Antibody Fv variants against a Pseudomonadaceae nonstructural protein

The target was a nonstructural protein from Pseudomonadaceae, possibly a single domain of it, with this sequence: MNIRYTVNSEPGAMQLPATYLLVAKAEDLAELVASDFWRKHSNPPRSCEVHLEGVDGVDLGKFEVQSETRPVFTAKAVTQG

The site lay mainly on a helical stretch bearing both hydrophobic and charged side chains, bordered by strand and loop residues. The starting binder was an antibody Fv: VH: QVQLQESGPGLVKPSETLSLTCTVSGFSASEDNIHWVRQAPGKGLEWLGVILDNGNTLYNTPFTSRLTISVDTSKNQFSLKLSSVTAADTAVYYCARPDGFAFEHWGQGTLVTVSS VL: EIVLTQSPDFQSVTPKEKVTITCRASQSVQGVLHWYQQKPDQSPKLLIKHADVPLSGIPSRFSGSGSGTDFTLTINSLEAEDAATYYCQQSYLLPYTFGQGTKLEIK

Structure prediction before any mutation:
């Protein structure tokens, strides 16, 4: 199942197994694709409009999605070569 | 306030049917999918299946011949029946309500021991 | 079915240390992976959904990262109450599956 979407008019796509048509609510899909969008972008918005334009070819409408940004830190030891 | 609570007999003899209920509040049983998960003592978590808000069920493959999940919307109750039990079915049984695709709300669990 | 393999199985940890738990999926689950905490005699508690989205009320010391097949749960400054078993879980493909668990104990 291919999902075509926009987040504040920026296009995106996600592939999910067809069984998601059985178990998923449209709001849950919007939340999932927003998380996918933020993972792929350097400055994701805290509040966004998600349009599920093509879920297996069907437009499921627009959804308002909110998020909070949290810093994630990683460290590497400085090794001597 | 979403709550789920499992109840059942605690002890079941081998070859008999394990029968549990999950009573829910804070939402209607007709509005959400409910999943069942179990955990053998000292072991990890095992997904058993789901009843969808349209009444259809999906079961994990090893359980398809023994497992029945159902709902009584007038009582806000879900039921699990597992037939032909053995000692391997001894576990804590949970019902869980998803938030999207993750299990946000869990019951407290009920231990079922299969023993002669 | 998708097998989730956690590492380590067990770790004894000093308070205030950073703890990292990994979960590797046998095939891509994209971002549809979740983390749970389970204390003895309690039901699992959802910490992180969709790989990196913490639930409301979860302490900020918990964070998640990863996509595809490799995922990480991080506890930046371990507290005594974080002693528990941690599970990853995928809901990308039926049947849903859990990792074998990672038990953290306090030294």
């Amino acid at each position: 199942m291919n999902i075509r979407y926009t987040v504040n008019s920026e296009p995106g796509a996600m592939q999910l197994p067809a069984t998601y048509l059985l178990v998923a609510k449209a709001e849950d899909l919007a939340e999932l694709v927003a998380s996918d969008f933020w993972r792929k972008h350097s400055n994701p918005p805290r509040s966004c409009e998600v349009h599920l334009e093509g879920v297996d070819g069907v437009d499921l409408g627009k959804f308002e999605v909110q998020s909070e940004t949290r810093p994630v830190f990683t460290a590497k030891a400085v090794t001597q070569g | 306030q979403v709550q789920l609570q499992e109840s059942g007999p605690g002890l079941v003899k081998p070859s008999e049917t394990l029968s549990l209920t999950c009573t829910v509040s804070g939402f209607s049983a007709s509005e959400d999918n409910i999943h069942w998960v179990r955990q053998a003592p000292g072991k990890g978590l095992e997904w058993l299946g789901v009843i969808l808000d349209n009444g259809n069920t999906l079961y994990n493959t090893p359980f398809t011949s023994r497992l029945t999940i159902s709902v009584d919307t007038s009582k806000n109750q879900f039921s699990l029946k597992l037939s032909s039990v053995t000692a391997a079915d001894t576990a804590v049984y949970y019902c869980a309500r998803p938030d999207g695709f993750a299990f946000e709300h869990w019951g407290q669990g009920t231990l079922v021991t299969v023993s002669s | 079915e998708i097998v989730l393999t956690q590492s380590p199985d067990f770790q004894s940890v000093t308070p205030k240390e950073k703890v990292t738990i990994t979960c590797r999926a046998s095939q891509s689950v994209q971002g549809v992976l979740h983390w749970y905490q389970q204390k003895p005699d309690q039901s699992p508690k959802l910490l992180i959904k969709h790989a990196d989205v913490p639930l409301s009320g979860i302490p900020s010391r918990f964070s998640g990262s990863g996509s595809g097949t490799d995922f990480t749960l991080t506890i930046n400054s371990l507290e005594a109450e974080d002693a528990a078993t941690y599970y990853c879980q995928q809901s990308y493909l039926l049947p849903y599956t859990f990792g074998q668990g990672t038990k953290l104990e306090i030294k």

Residues are numbered sequentially along each chain, and binder residues are marked heavy or light. All structures and outcomes were computed, and none was measured in an experiment. Each design was compared with the template, meaning the best design up to that point.

Design 1. Heavy Gly100Ala increased predicted affinity. The glycine, in CDR-H3, had only grazed target Asp28, whereas the alanine made a backbone hydrogen bond to it and rested against target Glu31. Neighbouring heavy Phe101 also reached target Leu29, although light Tyr92 lost its backbone hydrogen bond to target Tyr20. The added methyl group may have filled a small gap and steadied the loop. This design became the template.

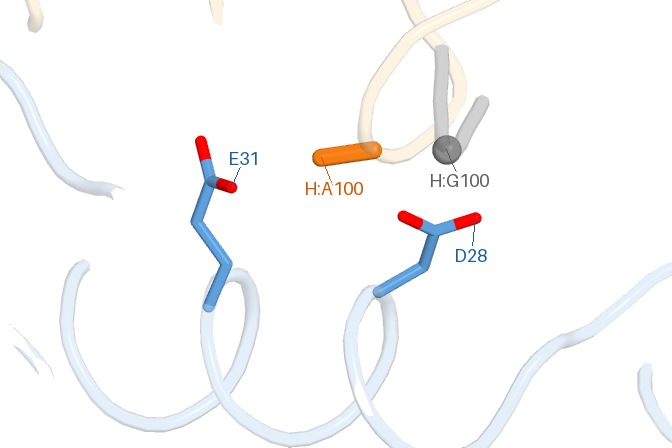
Heavy Gly100Ala with target Asp28 and Glu31, showing the old side chain in gray, the new one in orange and the target residues in blue. In every panel, a dashed line is a polar contact in that particular model; some don't hold up in repeat predictions, and the text doesn't count them.

Design 2. Heavy Asp32Ser + light Leu55Met left predicted affinity about the same. In CDR-H1, serine gave up the aspartate's salt bridge to target Lys25, but heavy Asp53 formed one instead, which may have compensated. Light position 55, in CDR-L2, had no steady contact with the target as either residue. The template was kept.

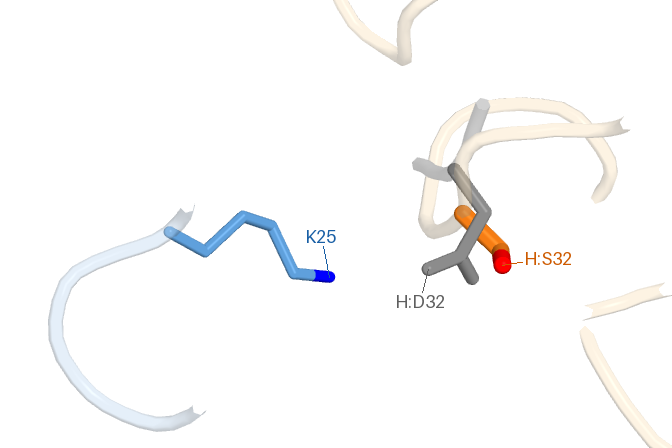
Heavy Asp32Ser beside target Lys25.

Design 3. With heavy Asp53Val, predicted affinity was essentially unchanged, and the template stayed. The CDR-H2 aspartate had been at the edge of contact with target Lys25, and valine made no lasting contact at all. The backbone hydrogen bond from heavy Glu31 to that lysine also disappeared, apparently at little cost.

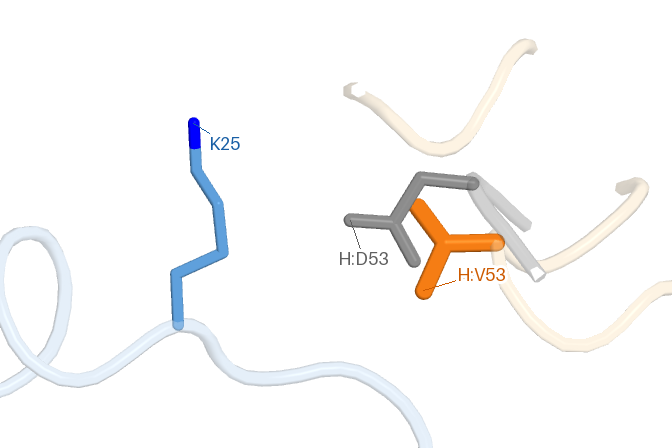
Heavy Asp53Val, shown with target Lys25.

Design 4. Light Gly31Ile was expected to be a much stronger binder. Glycine at this CDR-L1 position had scarcely reached target Arg39, while isoleucine lay across target Leu32, Ser35, Asp36 and Arg39. Its branched hydrocarbon probably covered an open stretch of helix, meeting the leucine and the nonpolar parts of the polar side chains. Heavy Leu52 lost contact with target Leu22. The substitution was carried forward.

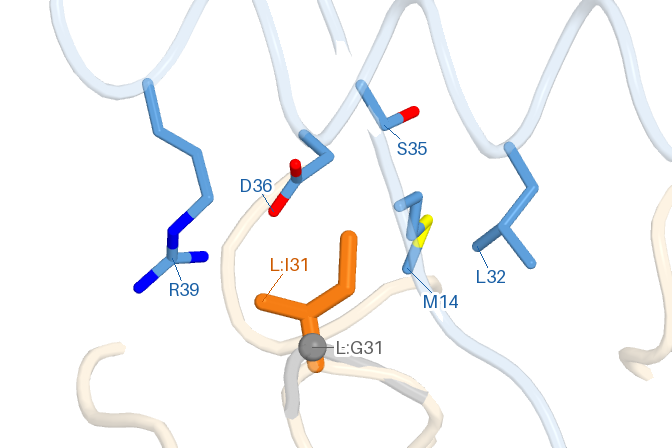
Light Gly31Ile with target Met14, Leu32, Ser35, Asp36 and Arg39.

Design 5. Heavy Leu52Val + light Tyr92Trp decreased predicted affinity and was not kept. The smaller CDR-H2 residue still met target Val23, and the larger CDR-L3 ring still lay against target Leu16 and Pro17. Light Gln30, however, lost its hydrogen bond to the backbone of target Gln15. Tryptophan may have nudged the adjacent loop, but the effects of the two substitutions could not be separated.

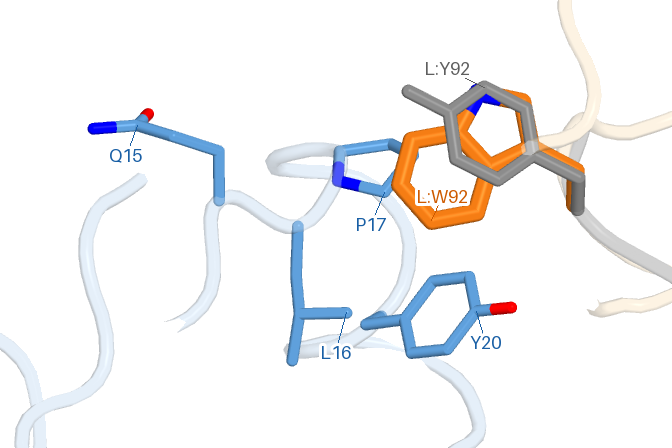
Light Tyr92Trp with target Gln15, Leu16, Pro17 and Tyr20.

Design 6. For light Ile31Glu + light His50Val, predicted affinity decreased sharply. Glutamate retained contact with target Leu32 and Arg39 but lost Ser35 and brought a negative charge close to target Asp36. In CDR-L2, the histidine had touched target Glu31, Leu32 and Ser35 and hydrogen-bonded to the serine, whereas valine only brushed target Leu32 and Arg39. The backbone hydrogen bond from light Ser91 to target Tyr20 was lost too. Repulsion and poorer packing may both have contributed, and neither substitution was retained.

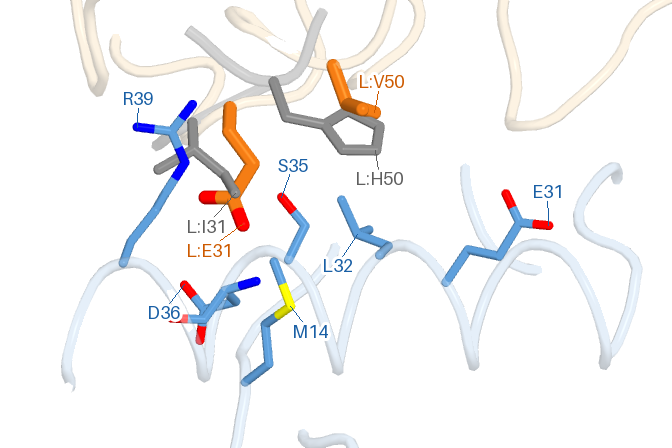
Light Ile31Glu + light His50Val with target Met14, Glu31, Leu32, Ser35, Asp36 and Arg39.

Design 7. Light Ile31Thr was expected to be a far weaker binder than the template. Threonine kept the contact with target Arg39 but gave up Leu32, Ser35 and Asp36 on the same helix, and heavy Glu31 lost its backbone hydrogen bond to target Lys25. Threonine branches as isoleucine does but is shorter and polar, so branching alone seemed insufficient.

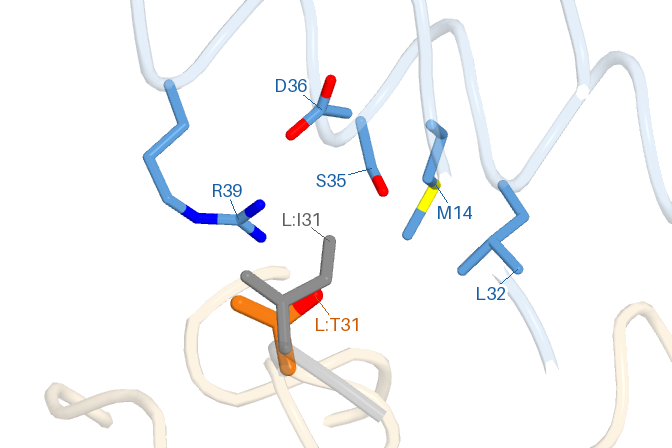
Light Ile31Thr with target Met14, Leu32, Ser35, Asp36 and Arg39.

Design 8. Light Ile31Asn also caused a large decrease in predicted affinity. Asparagine hydrogen-bonded to target Ser35 and stayed against Arg39, but no longer covered target Leu32 or Asp36. A polar group must shed water to form such a bond, and the net gain probably fell well short of the hydrophobic contact given up. Isoleucine remained in the template.

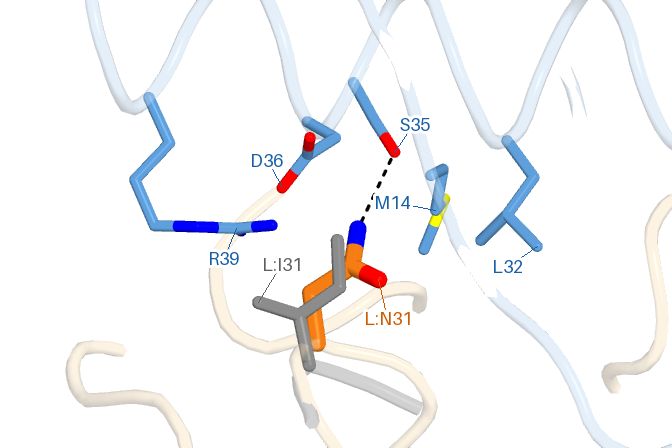
Light Ile31Asn with target Met14, Leu32, Ser35, Asp36 and Arg39.

Design 9. Heavy Phe101Arg decreased predicted affinity and was dropped. The CDR-H3 phenylalanine had nestled among target Tyr20, Ala24, Asp28, Leu29 and Leu32. Arginine kept only Tyr20 and Ala24 of these, adding a hydrogen bond to the tyrosine's backbone. Light Pro54 and Phe62 lost their contacts with target Arg70, and light Ser91 its bond to target Tyr20. A flexible, charged side chain appeared to suit this largely hydrophobic pocket less well than a ring.

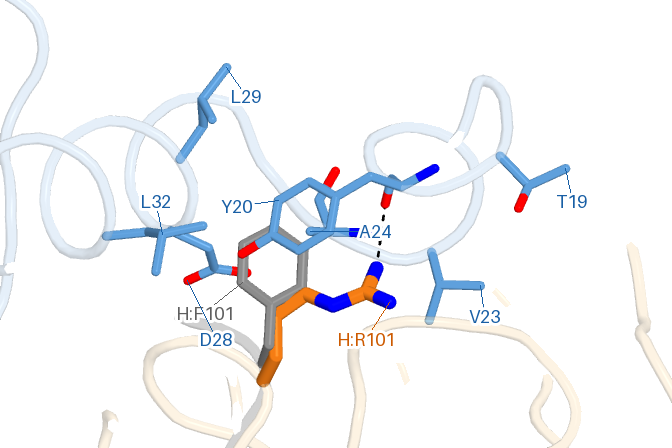
Heavy Phe101Arg with target Thr19, Tyr20, Val23, Ala24, Asp28, Leu29 and Leu32.

Design 10. Light Val32Ile made no appreciable difference to predicted affinity. Both residues at this CDR-L1 position touched target Leu32, and heavy Leu52 regained contact with target Leu22. There seemed to be room for an extra carbon, though it found no new partner. The template kept valine.

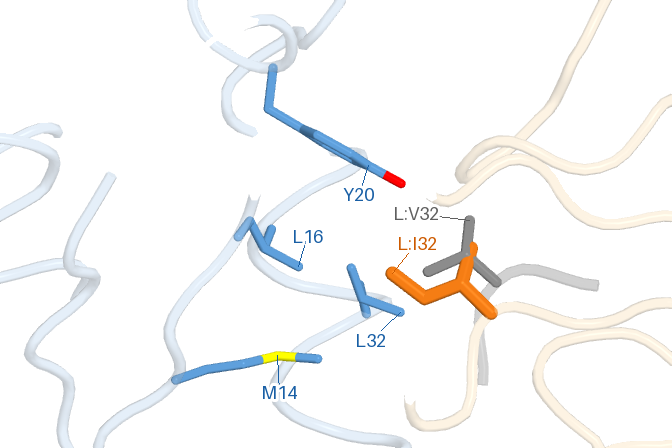
Light Val32Ile with target Met14, Leu16, Tyr20 and Leu32.

Design 11. Light Pro54Tyr was expected to bind about as well as the template and was not adopted. Proline and tyrosine each leaned on target Arg70 from CDR-L2. That such different side chains fared alike suggested a tolerant position at the rim of the interface.

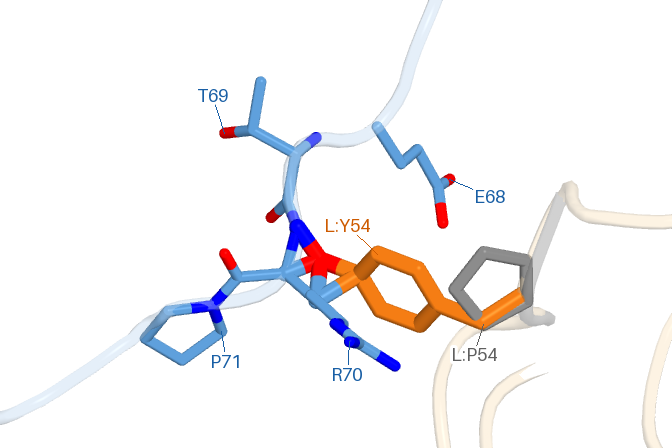
Light Pro54Tyr with target Glu68, Thr69, Arg70 and Pro71.

Design 12. Heavy Phe101Leu + light Tyr92Gly greatly decreased predicted affinity. Leucine reached target Tyr20 and Ala24 but not Asp28, Leu29 or Leu32. Glycine gave up the tyrosine's packing against target Leu16 and Pro17, leaving only faint contact with target Pro17 and Tyr20. Both CDR3 loops thus lost aromatic surface, the likely cause, although the share of each was unknown. The template kept both rings.

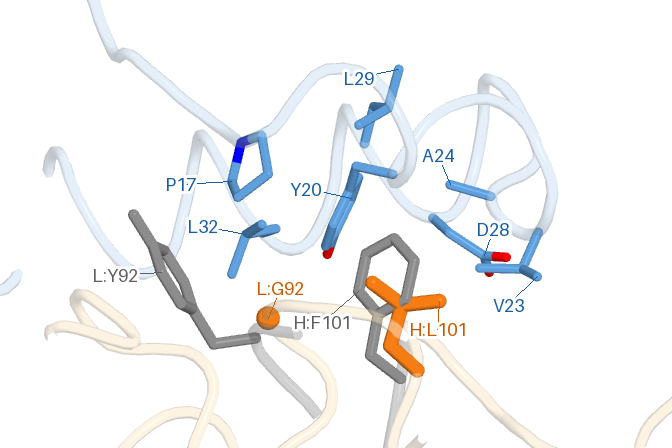
Heavy Phe101Leu + light Tyr92Gly with target Pro17, Tyr20, Val23, Ala24, Asp28, Leu29 and Leu32.

Design 13. Light Val32Tyr was expected to be a much weaker binder and was set aside. Tyrosine touched target Leu16 and Tyr20 as well as Leu32, while heavy Leu52 and light Leu94 picked up target Leu22 and Thr19, respectively. However, light Ile31 lost target Leu32, heavy Ala100 lost target Glu31, and light Gln30 lost its bond to target Gln15. Heavy Arg97 also came near the like charge of target Lys25. The bulky ring probably shifted the interface, gaining contacts at the expense of more useful ones.

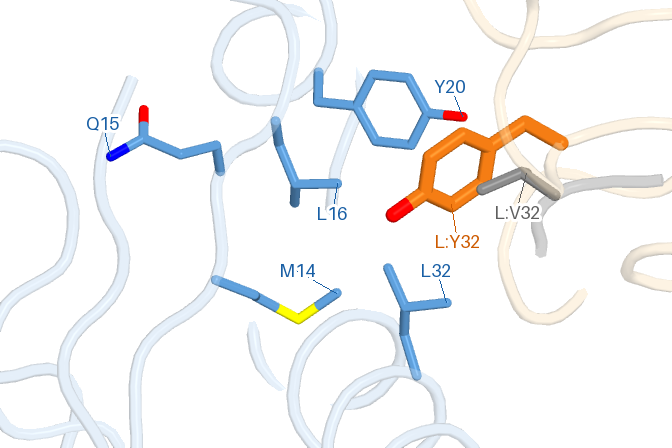
Light Val32Tyr with target Met14, Gln15, Leu16, Tyr20 and Leu32.

Design 14. After heavy Asp32Gln, predicted affinity stayed about level, and the template was unchanged. Glutamine made only glancing contact with target Lys25, and heavy Asp53 again took over the salt bridge. Light Leu94 gained contact with target Thr19. As with serine, the charge at heavy position 32 seemed dispensable, at least with another aspartate nearby.

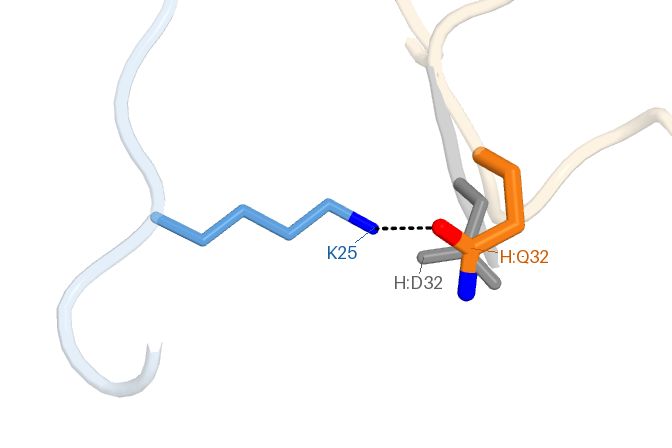
Heavy Asp32Gln beside target Lys25.

Design 15. Heavy Asp53Tyr + light Leu93Asp increased predicted affinity. Tyrosine lay against target Lys25, which the aspartate had hardly touched. In CDR-L3, the new aspartate preserved the leucine's contact with target Pro17 and added a hydrogen bond to target Thr19, which light Leu94 now also touched. A ring along the lysine's hydrocarbon stem and an acceptor for the threonine hydroxyl were both plausible gains, but neither was tested alone. Both substitutions entered the template.

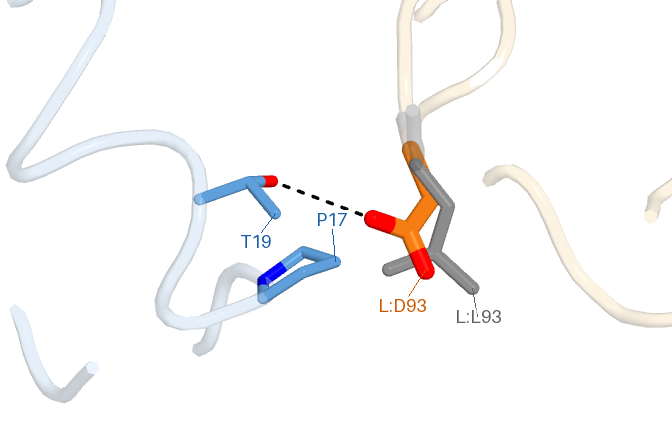
Light Leu93Asp with target Pro17 and Thr19.

Design 16. With heavy Phe101Lys, predicted affinity decreased. Lysine touched target Tyr20, Ala24 and Asp28 and hydrogen-bonded to the tyrosine's backbone, but missed target Leu29 and Leu32. The backbone hydrogen bonds from heavy Glu31 to target Lys25 and from light Ser91 to target Tyr20 were lost. As with arginine, a new polar bond apparently could not replace the ring's contact with the leucines, and phenylalanine was retained.

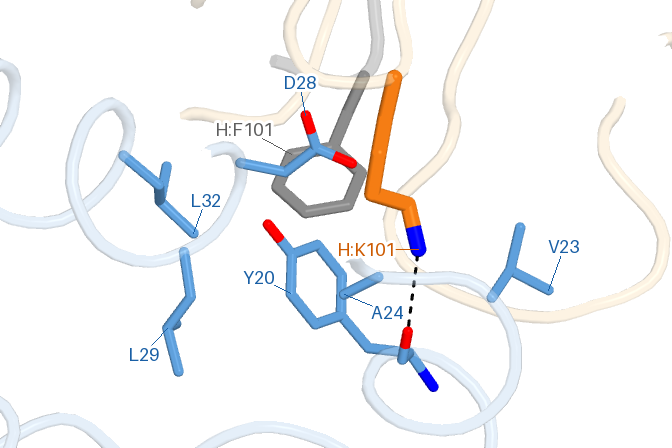
Heavy Phe101Lys with target Tyr20, Val23, Ala24, Asp28, Leu29 and Leu32.

Design 17. Light Asp52Ser + light Leu55Met had little effect on predicted affinity and was not carried forward. Serine removed the salt bridge from CDR-L2 to target Arg39, and framework residue light Gly66 lost its backbone hydrogen bond to the same arginine. Light position 55 again made no steady contact. The lost bonds may have been worth little because water competes well for surface polar groups.

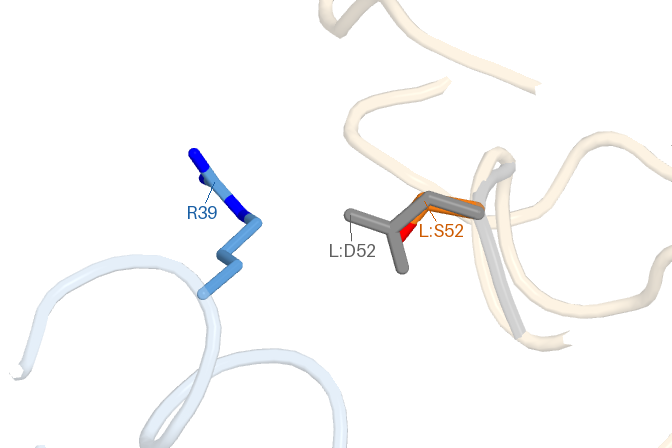
Light Asp52Ser beside target Arg39.

Design 18. Heavy Leu58Phe was expected to be a weaker binder, so the template stood. The CDR-H2 leucine had lightly brushed target Val23, whereas phenylalanine settled against target Leu22. No other contact changed, and the contacts did not explain the decrease.

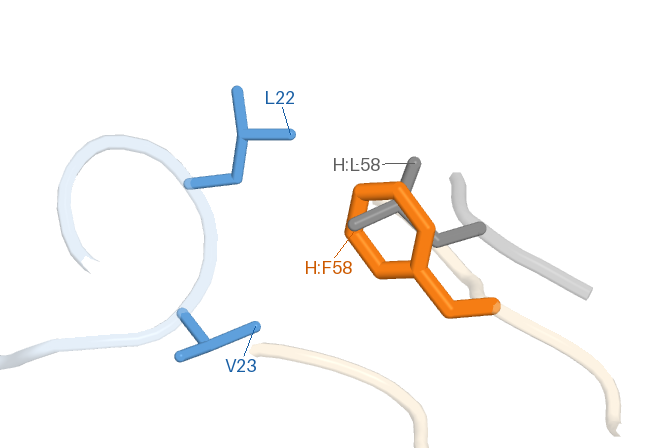
Heavy Leu58Phe with target Leu22 and Val23.

The best design overall was design 15, which carried heavy Asp53Tyr + heavy Gly100Ala + light Gly31Ile + light Leu93Asp. It was expected to be a much stronger binder than the starting Fv, and its interface was modelled with moderate confidence.

Its sequence was: VH: QVQLQESGPGLVKPSETLSLTCTVSGFSASEDNIHWVRQAPGKGLEWLGVILYNGNTLYNTPFTSRLTISVDTSKNQFSLKLSSVTAADTAVYYCARPDAFAFEHWGQGTLVTVSS VL: EIVLTQSPDFQSVTPKEKVTITCRASQSVQIVLHWYQQKPDQSPKLLIKHADVPLSGIPSRFSGSGSGTDFTLTINSLEAEDAATYYCQQSYDLPYTFGQGTKLEIK

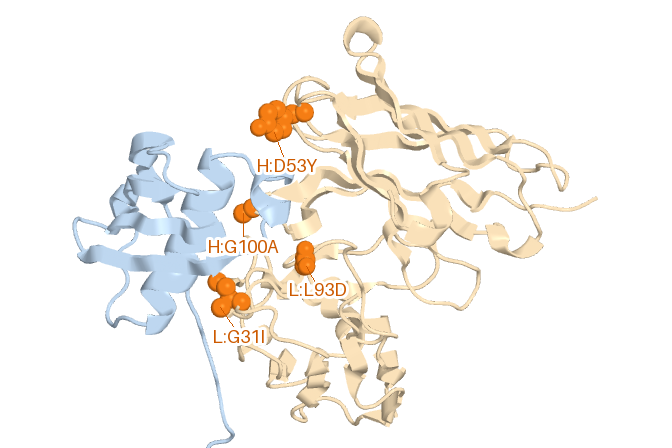
The whole final complex, with the target in pale blue, the binder in pale orange and the side chains that differ from the start as orange spheres.

The predictions favored a binder that covered the hydrophobic helical surface around target Leu32 with closely fitting side chains. The clearest preference was for isoleucine at light position 31, spanning target Leu32 to Arg39. Heavy position 101 did best with phenylalanine reaching from target Tyr20 to Leu29 and Leu32, and heavy position 100 with alanine rather than glycine. Light position 32 called for a compact aliphatic residue, valine or isoleucine. Heavy Tyr53 against target Lys25 and light Asp93 against target Thr19 were favored as a pair. Light Tyr92 and His50 seemed worth keeping, although each was replaced only alongside another substitution.

The predictions disfavored glycine or the polar residues tried at light position 31, a positive charge at heavy position 101, and the aromatic rings tried at light position 32 and heavy position 58. They were largely indifferent to the changes at light positions 54 and 55, and to losing the salt bridge from heavy Asp32 or light Asp52. Overall, they favored preserving snug nonpolar packing at the centre of the site over trading it for a hydrogen bond or extra bulk.